Editing an antibody Fv against a bacterial HicB-like antitoxin

The target was a bacterial HicB-like antitoxin domain-containing protein, possibly just one domain of it: MEIDFTTQIWKEGKMYVSYAKELDVSSCGKTIKEAKKNLIEAVECFLETAEEMGTLDQILEEAGFMKKRNVWKSPQVISMEKTRIAIPG

The starting Fv, with heavy (HC) and light (LC) chains each numbered sequentially: VH: EVQLVESGAEVVKPGASVKMSCKASGYTFTSYNMHWIKQTPGQGLEWIGAIHPRTGFTSYTQKFKVKATLTSDKSSSTAYMQLSSLTSEDSAVYFCARFFKGADEWGLYWGQGTSVTVSS VL: DIVMTQSPASLTVSLGQRATISCRASKSLGGKSEKQIHWYQQRPGQPPKLLIYLASKLASGVPARFNGSGSGTDFTLNIHPVEEEDAATYYCQHNTGLLLTFGSGTKLEIK

All structures and binding outcomes here were predicted by a model, and none was measured.

The first variant was LC N95→Y, in CDR-L3. The asparagine lay against target M53 and hydrogen-bonded to its backbone. Against the running best, still the starting design, predicted binding was far worse. The model could not place the variant reliably, so there were no new contacts to read. A tyrosine ring may be too bulky for a spot so close to the target's backbone.

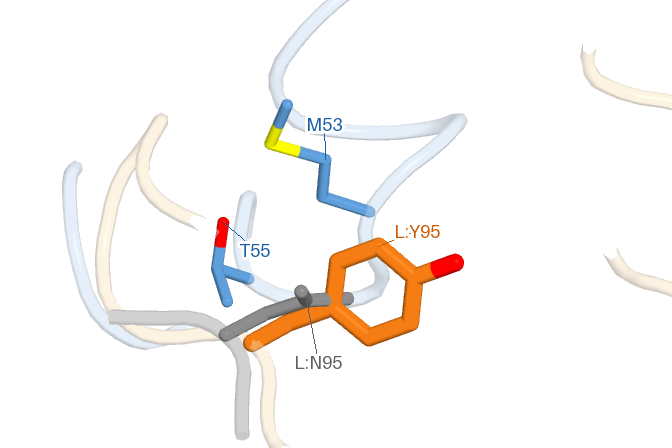
LC N95→Y near target M53 and T55, with the old side chain gray, the new one orange and target residues blue. The close-ups each come from a single predicted structure, whose polar contacts are dashed; the text counts only contacts that most of the models share.

Next came HC F99→W/HC K101→Q/LC L98→R. In CDR-H3, HC F99 rested on target E52 and HC K101 formed a salt bridge with target E51, while LC L98 covered target F46, T49 and A50. Together the edits greatly weakened predicted binding, and no dependable pose emerged. A larger ring, a lost charge pair or a charge on a nonpolar patch could each have been responsible.

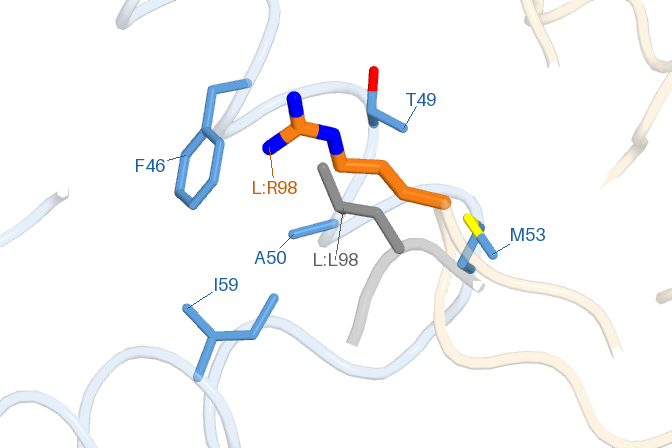
LC L98→R laid onto the earlier design's pose, with target F46, T49, A50, M53 and I59.

HC F99→V/LC S33→R/LC G97→A changed the ring on target E52, a CDR-L1 serine that grazed target Q58, and a glycine whose backbone hydrogen-bonded to target T55. Modelled binding was judged about equivalent to the running best, which stayed. The valine still met E52, the arginine leaned on Q58, and the alanine kept the backbone bond while touching target F46, A50 and I59. Some packing disappeared elsewhere, including LC N95 on target M53, so gains and losses may have cancelled.

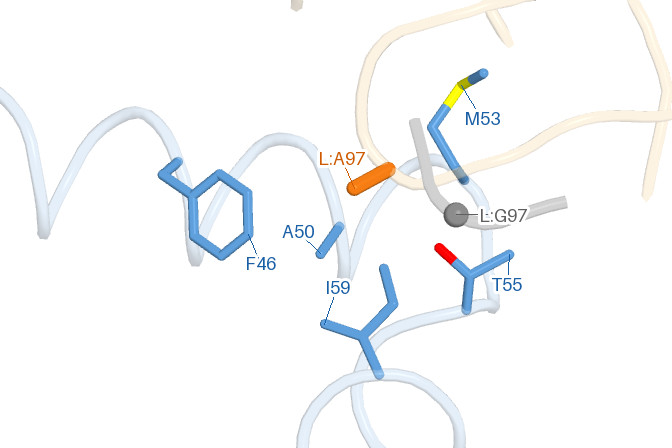
LC G97→A with target F46, A50, M53, T55 and I59.

LC N95→Y/LC L98→V replaced the asparagine at target M53 and shortened the leucine over target F46, T49 and A50. Predicted binding went down sharply, with no trustworthy pose. The tyrosine had done as much by itself, so this said little about the valine.

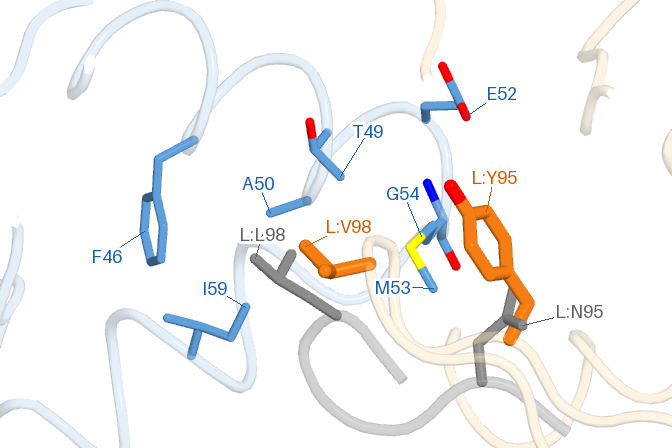
LC N95→Y/LC L98→V laid onto the earlier design's pose, with target residues including F46, T49, A50 and M53.

HC F99→Y/HC W106→H altered two CDR-H3 rings, which lay on target E52 and G54 respectively. With these edits, modelled binding appeared diminished. The tyrosine kept E52 and also reached target M53, but the histidine made no lasting contact. Glycine leaves its backbone exposed for a broad ring to cover, so losing the tryptophan was a plausible cause, though the edits were not separated.

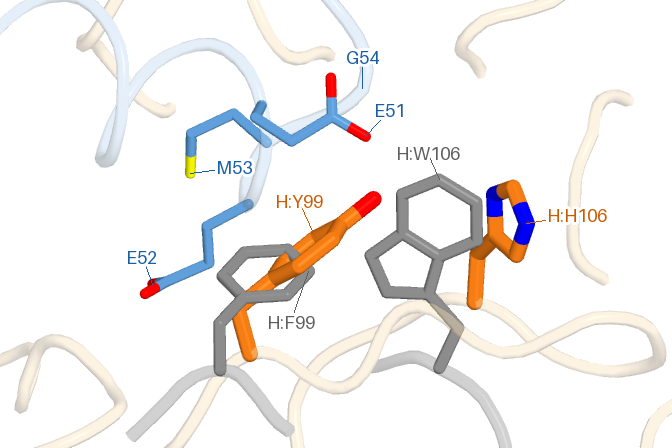
HC F99→Y/HC W106→H with target E51, E52, M53 and G54.

HC K101→N changed only the lysine paired with target E51. The predicted verdict was strongly unfavorable, and the model found no convincing pose. Asparagine is short and neutral, so it probably could not stand in for a long, positive side chain on this acidic helix. The same lost charge might have accounted for the earlier variant containing HC K101→Q.

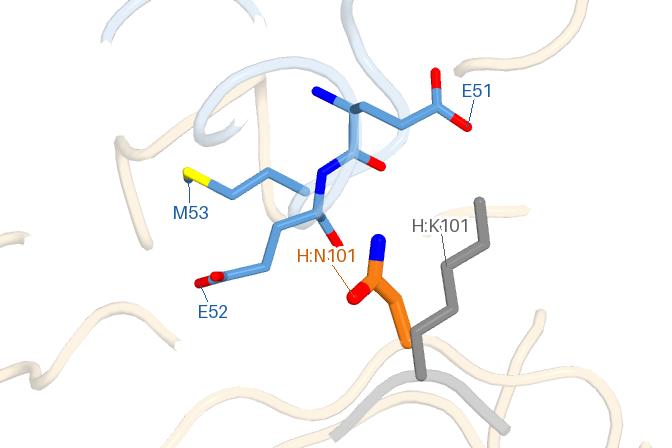
HC K101→N laid onto the earlier design's pose, with target E51, E52 and M53.

HC F100→I/LC G97→K combined a CDR-H3 position that had no consistent target contact with the glycine bonded to target T55. Computed binding was better, and this became the running best. The lysine kept the backbone bond and lay against target I59, while the isoleucine made no steady contact. Elsewhere, HC T55 met target E41 and LC K32 gained a salt bridge to target E61. Added positive charge may have suited the acidic surface, or the isoleucine may have adjusted its loop.

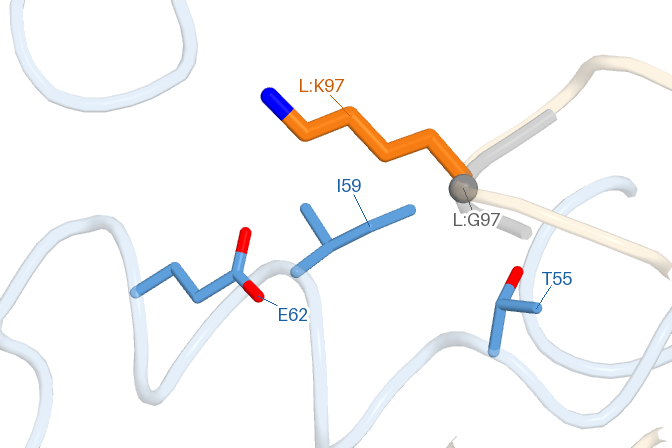
LC G97→K with target T55, I59 and E62.

HC N33→L, in CDR-H1, replaced an asparagine that touched and hydrogen-bonded to target T49 and E52, and also bonded to E52 through its backbone. The edit weakened predicted binding. Leucine retained only the packing on T49. Some new packing appeared nearby, but HC H35 lost its hydrogen bond to target E52, and HC H52 lost its bond to target E48. A nonpolar side chain seemed to disrupt this polar network.

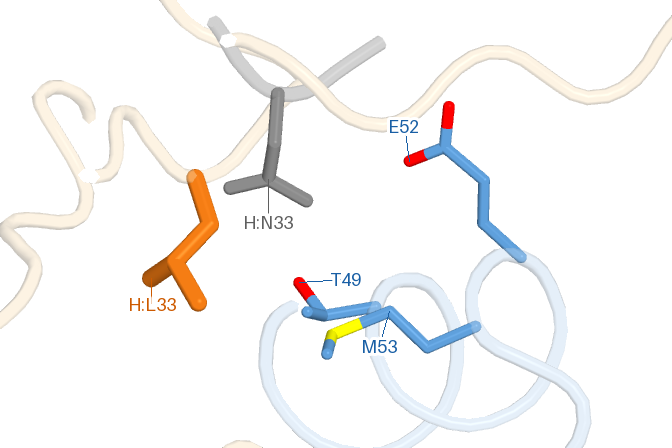
HC N33→L with target T49, E52 and M53.

LC N95→D/LC L98→D put aspartates in place of the asparagine at target M53 and the leucine on target F46, T49 and A50. Compared with the running best, modelled binding was judged far worse, and no reliable pose was found. Aspartate cannot donate a hydrogen bond as asparagine does, and it covers nonpolar surface poorly. Two more negative charges facing an acidic target probably added to the cost.

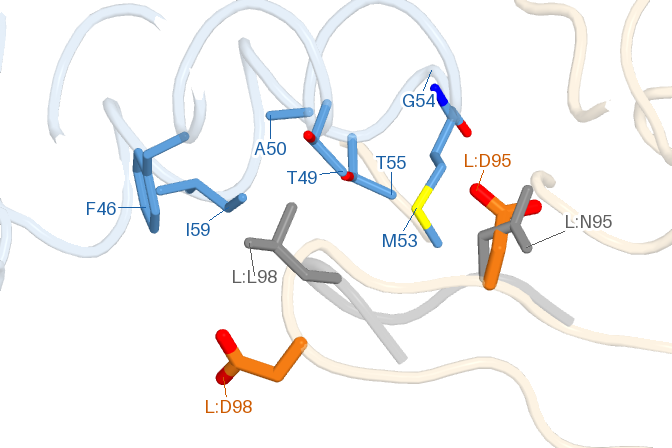
LC N95→D/LC L98→D laid onto the earlier design's pose, with target residues including F46, T49, A50 and M53.

HC N33→S returned to the asparagine bonded to target T49 and E52. Predicted binding went up, and the variant became the running best. Serine kept the hydrogen bond and packing at T49 and the backbone bond to E52, giving up the other E52 contacts. HC Y32 now touched E52, HC R54 touched target C45, and HC H35 traded its E52 bond for packing on target M53. The HC Y32 and HC H35 shifts had also occurred with leucine, so serine's advantage more likely lay in being small while still hydrogen-bonding.

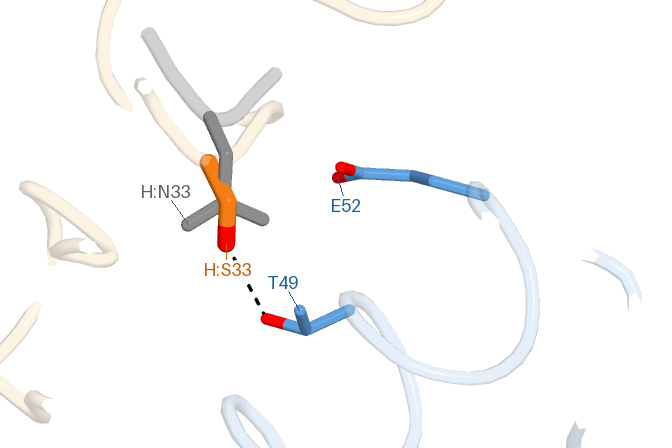
HC N33→S with target T49 and E52.

LC K32→V removed a CDR-L1 lysine that lay on target D57 and formed salt bridges with D57 and E61. In its presence, modelled binding appeared essentially unaffected, and the edit was not kept. The valine held no steady contact. These salt bridges seemed to be worth little, perhaps because water competes well for charges at the edge of an interface.

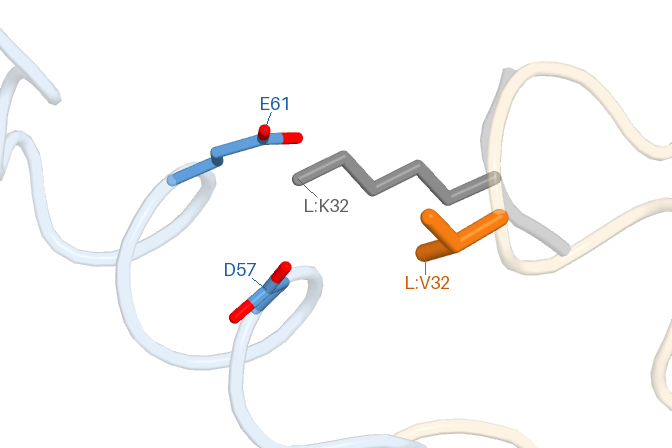
LC K32→V with target D57 and E61.

LC N95→S/LC T96→D/LC K97→G rewrote three neighbors in CDR-L3. The asparagine held target M53, and the threonine hydrogen-bonded to target Q58. The lysine by now made backbone bonds to target T55 and Q58, touched target I59 and paired with target E62. The predicted verdict was neutral, so the running best stayed. Serine only brushed the target, aspartate kept the Q58 bond despite lying near the like-charged E62, and glycine kept both backbone bonds. The loop's backbone may have mattered more than these side chains.

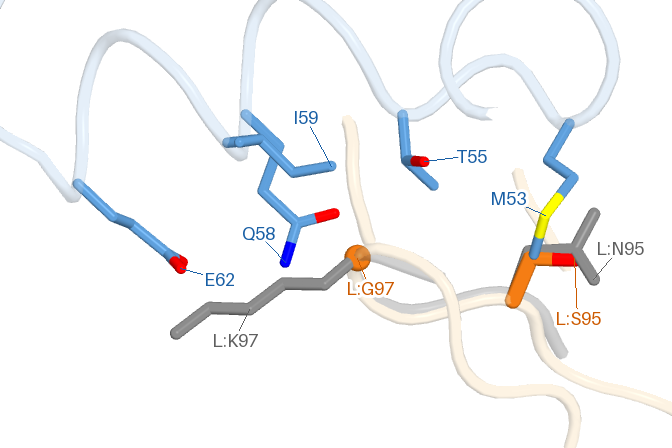
LC N95→S/LC K97→G with target M53, T55, Q58, I59 and E62.

HC R54→H, in CDR-H2, replaced an arginine that touched target C45 and formed a salt bridge with target E48. Against the running best, computed binding was worse. Histidine still touched C45 but lost the salt bridge. Being shorter and mostly uncharged at neutral pH, it was probably a poor partner for the glutamate.

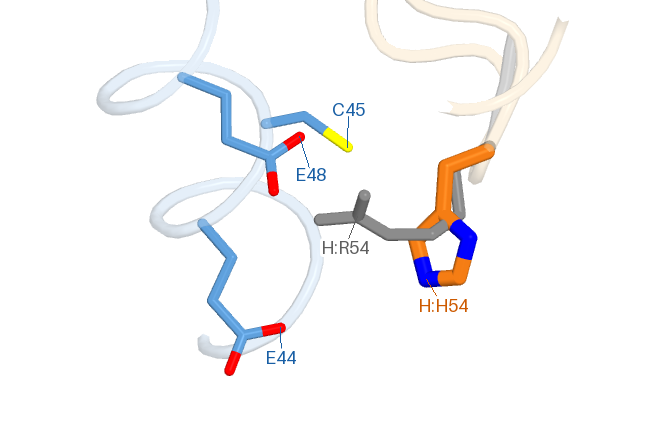
HC R54→H with target E44, C45 and E48.

HC H52→L changed a nearby histidine that lay against target C45 and hydrogen-bonded to target E48. This weakened predicted binding greatly. Leucine kept the C45 contact but could not bond to E48. HC S33 also lost its packing on target T49, and LC T96 its bond to target Q58. The histidine's hydrogen bond may therefore have helped position the whole Fv.

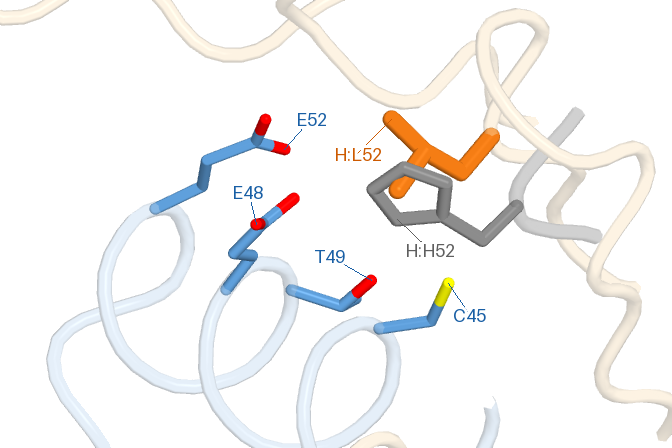
HC H52→L with target C45, E48, T49 and E52.

LC N95→S/LC K97→G revisited the asparagine at target M53 and the lysine at target I59 and E62, leaving LC T96 intact. Modelled binding was judged about equal to the running best, and neither edit was adopted here. Serine touched M53 without the hydrogen bond, and glycine kept the backbone bonds to target T55 and Q58. Since serine was tolerated and tyrosine was not, size seemed more important at LC 95 than that bond. The lysine side chain again looked dispensable.

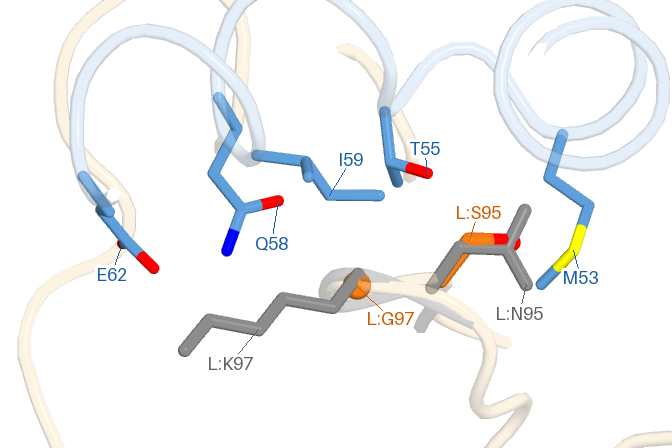
LC N95→S/LC K97→G beside target M53, T55, Q58, I59 and E62.

HC A103→P/LC K32→V paired a CDR-H3 alanine that had no regular target contact with the lysine bridging target D57 and E61. Predicted binding stayed about where it was, as did the running best. Proline made no steady contact either, and valine this time rested on target Q58. Once more, those salt bridges appeared optional.

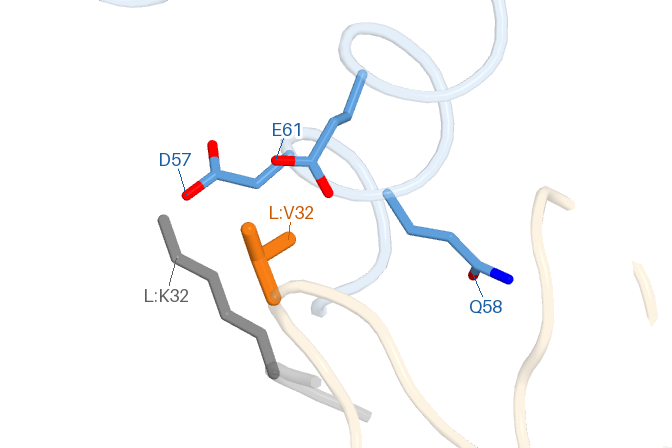
LC K32→V with target D57, Q58 and E61.

HC T55→A/HC G102→T/LC K97→G changed a CDR-H2 threonine on target E41 and C45, a CDR-H3 glycine without steady contact, and the lysine at target I59 and E62. With these edits, modelled binding appeared enhanced, giving a new running best. Alanine lay against target E41 and A42, the new threonine had no lasting contact, and glycine kept the backbone bond to target T55. Alanine may have fitted the helix more closely, or threonine may have stiffened CDR-H3, but the contacts did not settle which edit helped.

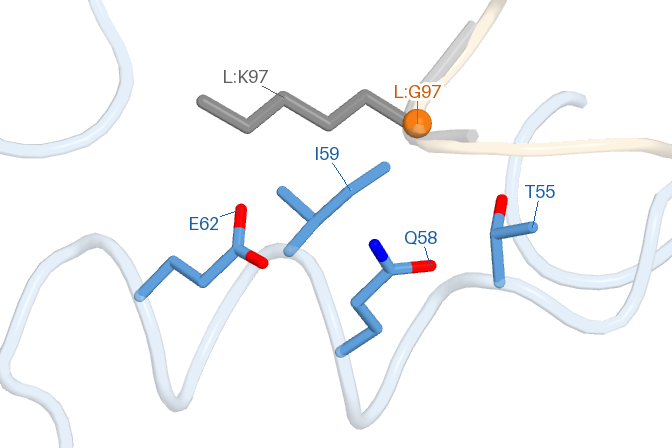
LC K97→G with target T55, Q58, I59 and E62.

That variant was the best overall, with a confidently modelled interface and far better predicted binding than the start. It carried HC N33→S/HC T55→A/HC F100→I/HC G102→T, and its light chain had returned to the starting sequence.

The final design: VH: EVQLVESGAEVVKPGASVKMSCKASGYTFTSYSMHWIKQTPGQGLEWIGAIHPRAGFTSYTQKFKVKATLTSDKSSSTAYMQLSSLTSEDSAVYFCARFIKTADEWGLYWGQGTSVTVSS VL: DIVMTQSPASLTVSLGQRATISCRASKSLGGKSEKQIHWYQQRPGQPPKLLIYLASKLASGVPARFNGSGSGTDFTLNIHPVEEEDAATYYCQHNTGLLLTFGSGTKLEIK

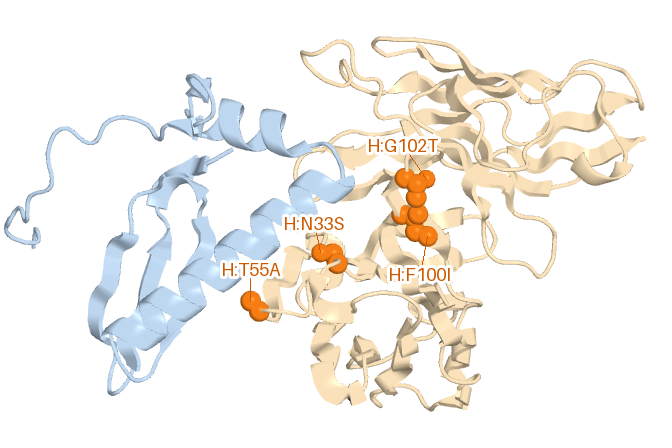
The whole final complex, with the target pale blue, the binder pale orange and side chains that differ from the start as orange spheres.

On this target, the predictions favored a binder that meets the acidic helix from E41 to M53 with well-placed polar partners. Single edits gave the clearest support to lysine at HC 101 for target E51, histidine at HC 52 and arginine at HC 54 for target E48, and a small hydrogen-bonding residue, serine, at HC 33 for target T49. They also favored a compact residue at LC 95, beside target M53.

With less certainty, because these positions changed only in combination, the predictions favored leucine at LC 98 over target F46, T49 and A50, and tryptophan at HC 106 over target G54. The backbone bond from LC 97 to target T55 persisted with glycine, alanine or lysine, while salt bridges to target D57, E61 and E62 seemed optional. The changes to avoid, according to the model, were leucine at HC 33 or HC 52, loss of the positive charges facing target E48 and E51, bulk at LC 95, and probably charge at LC 98.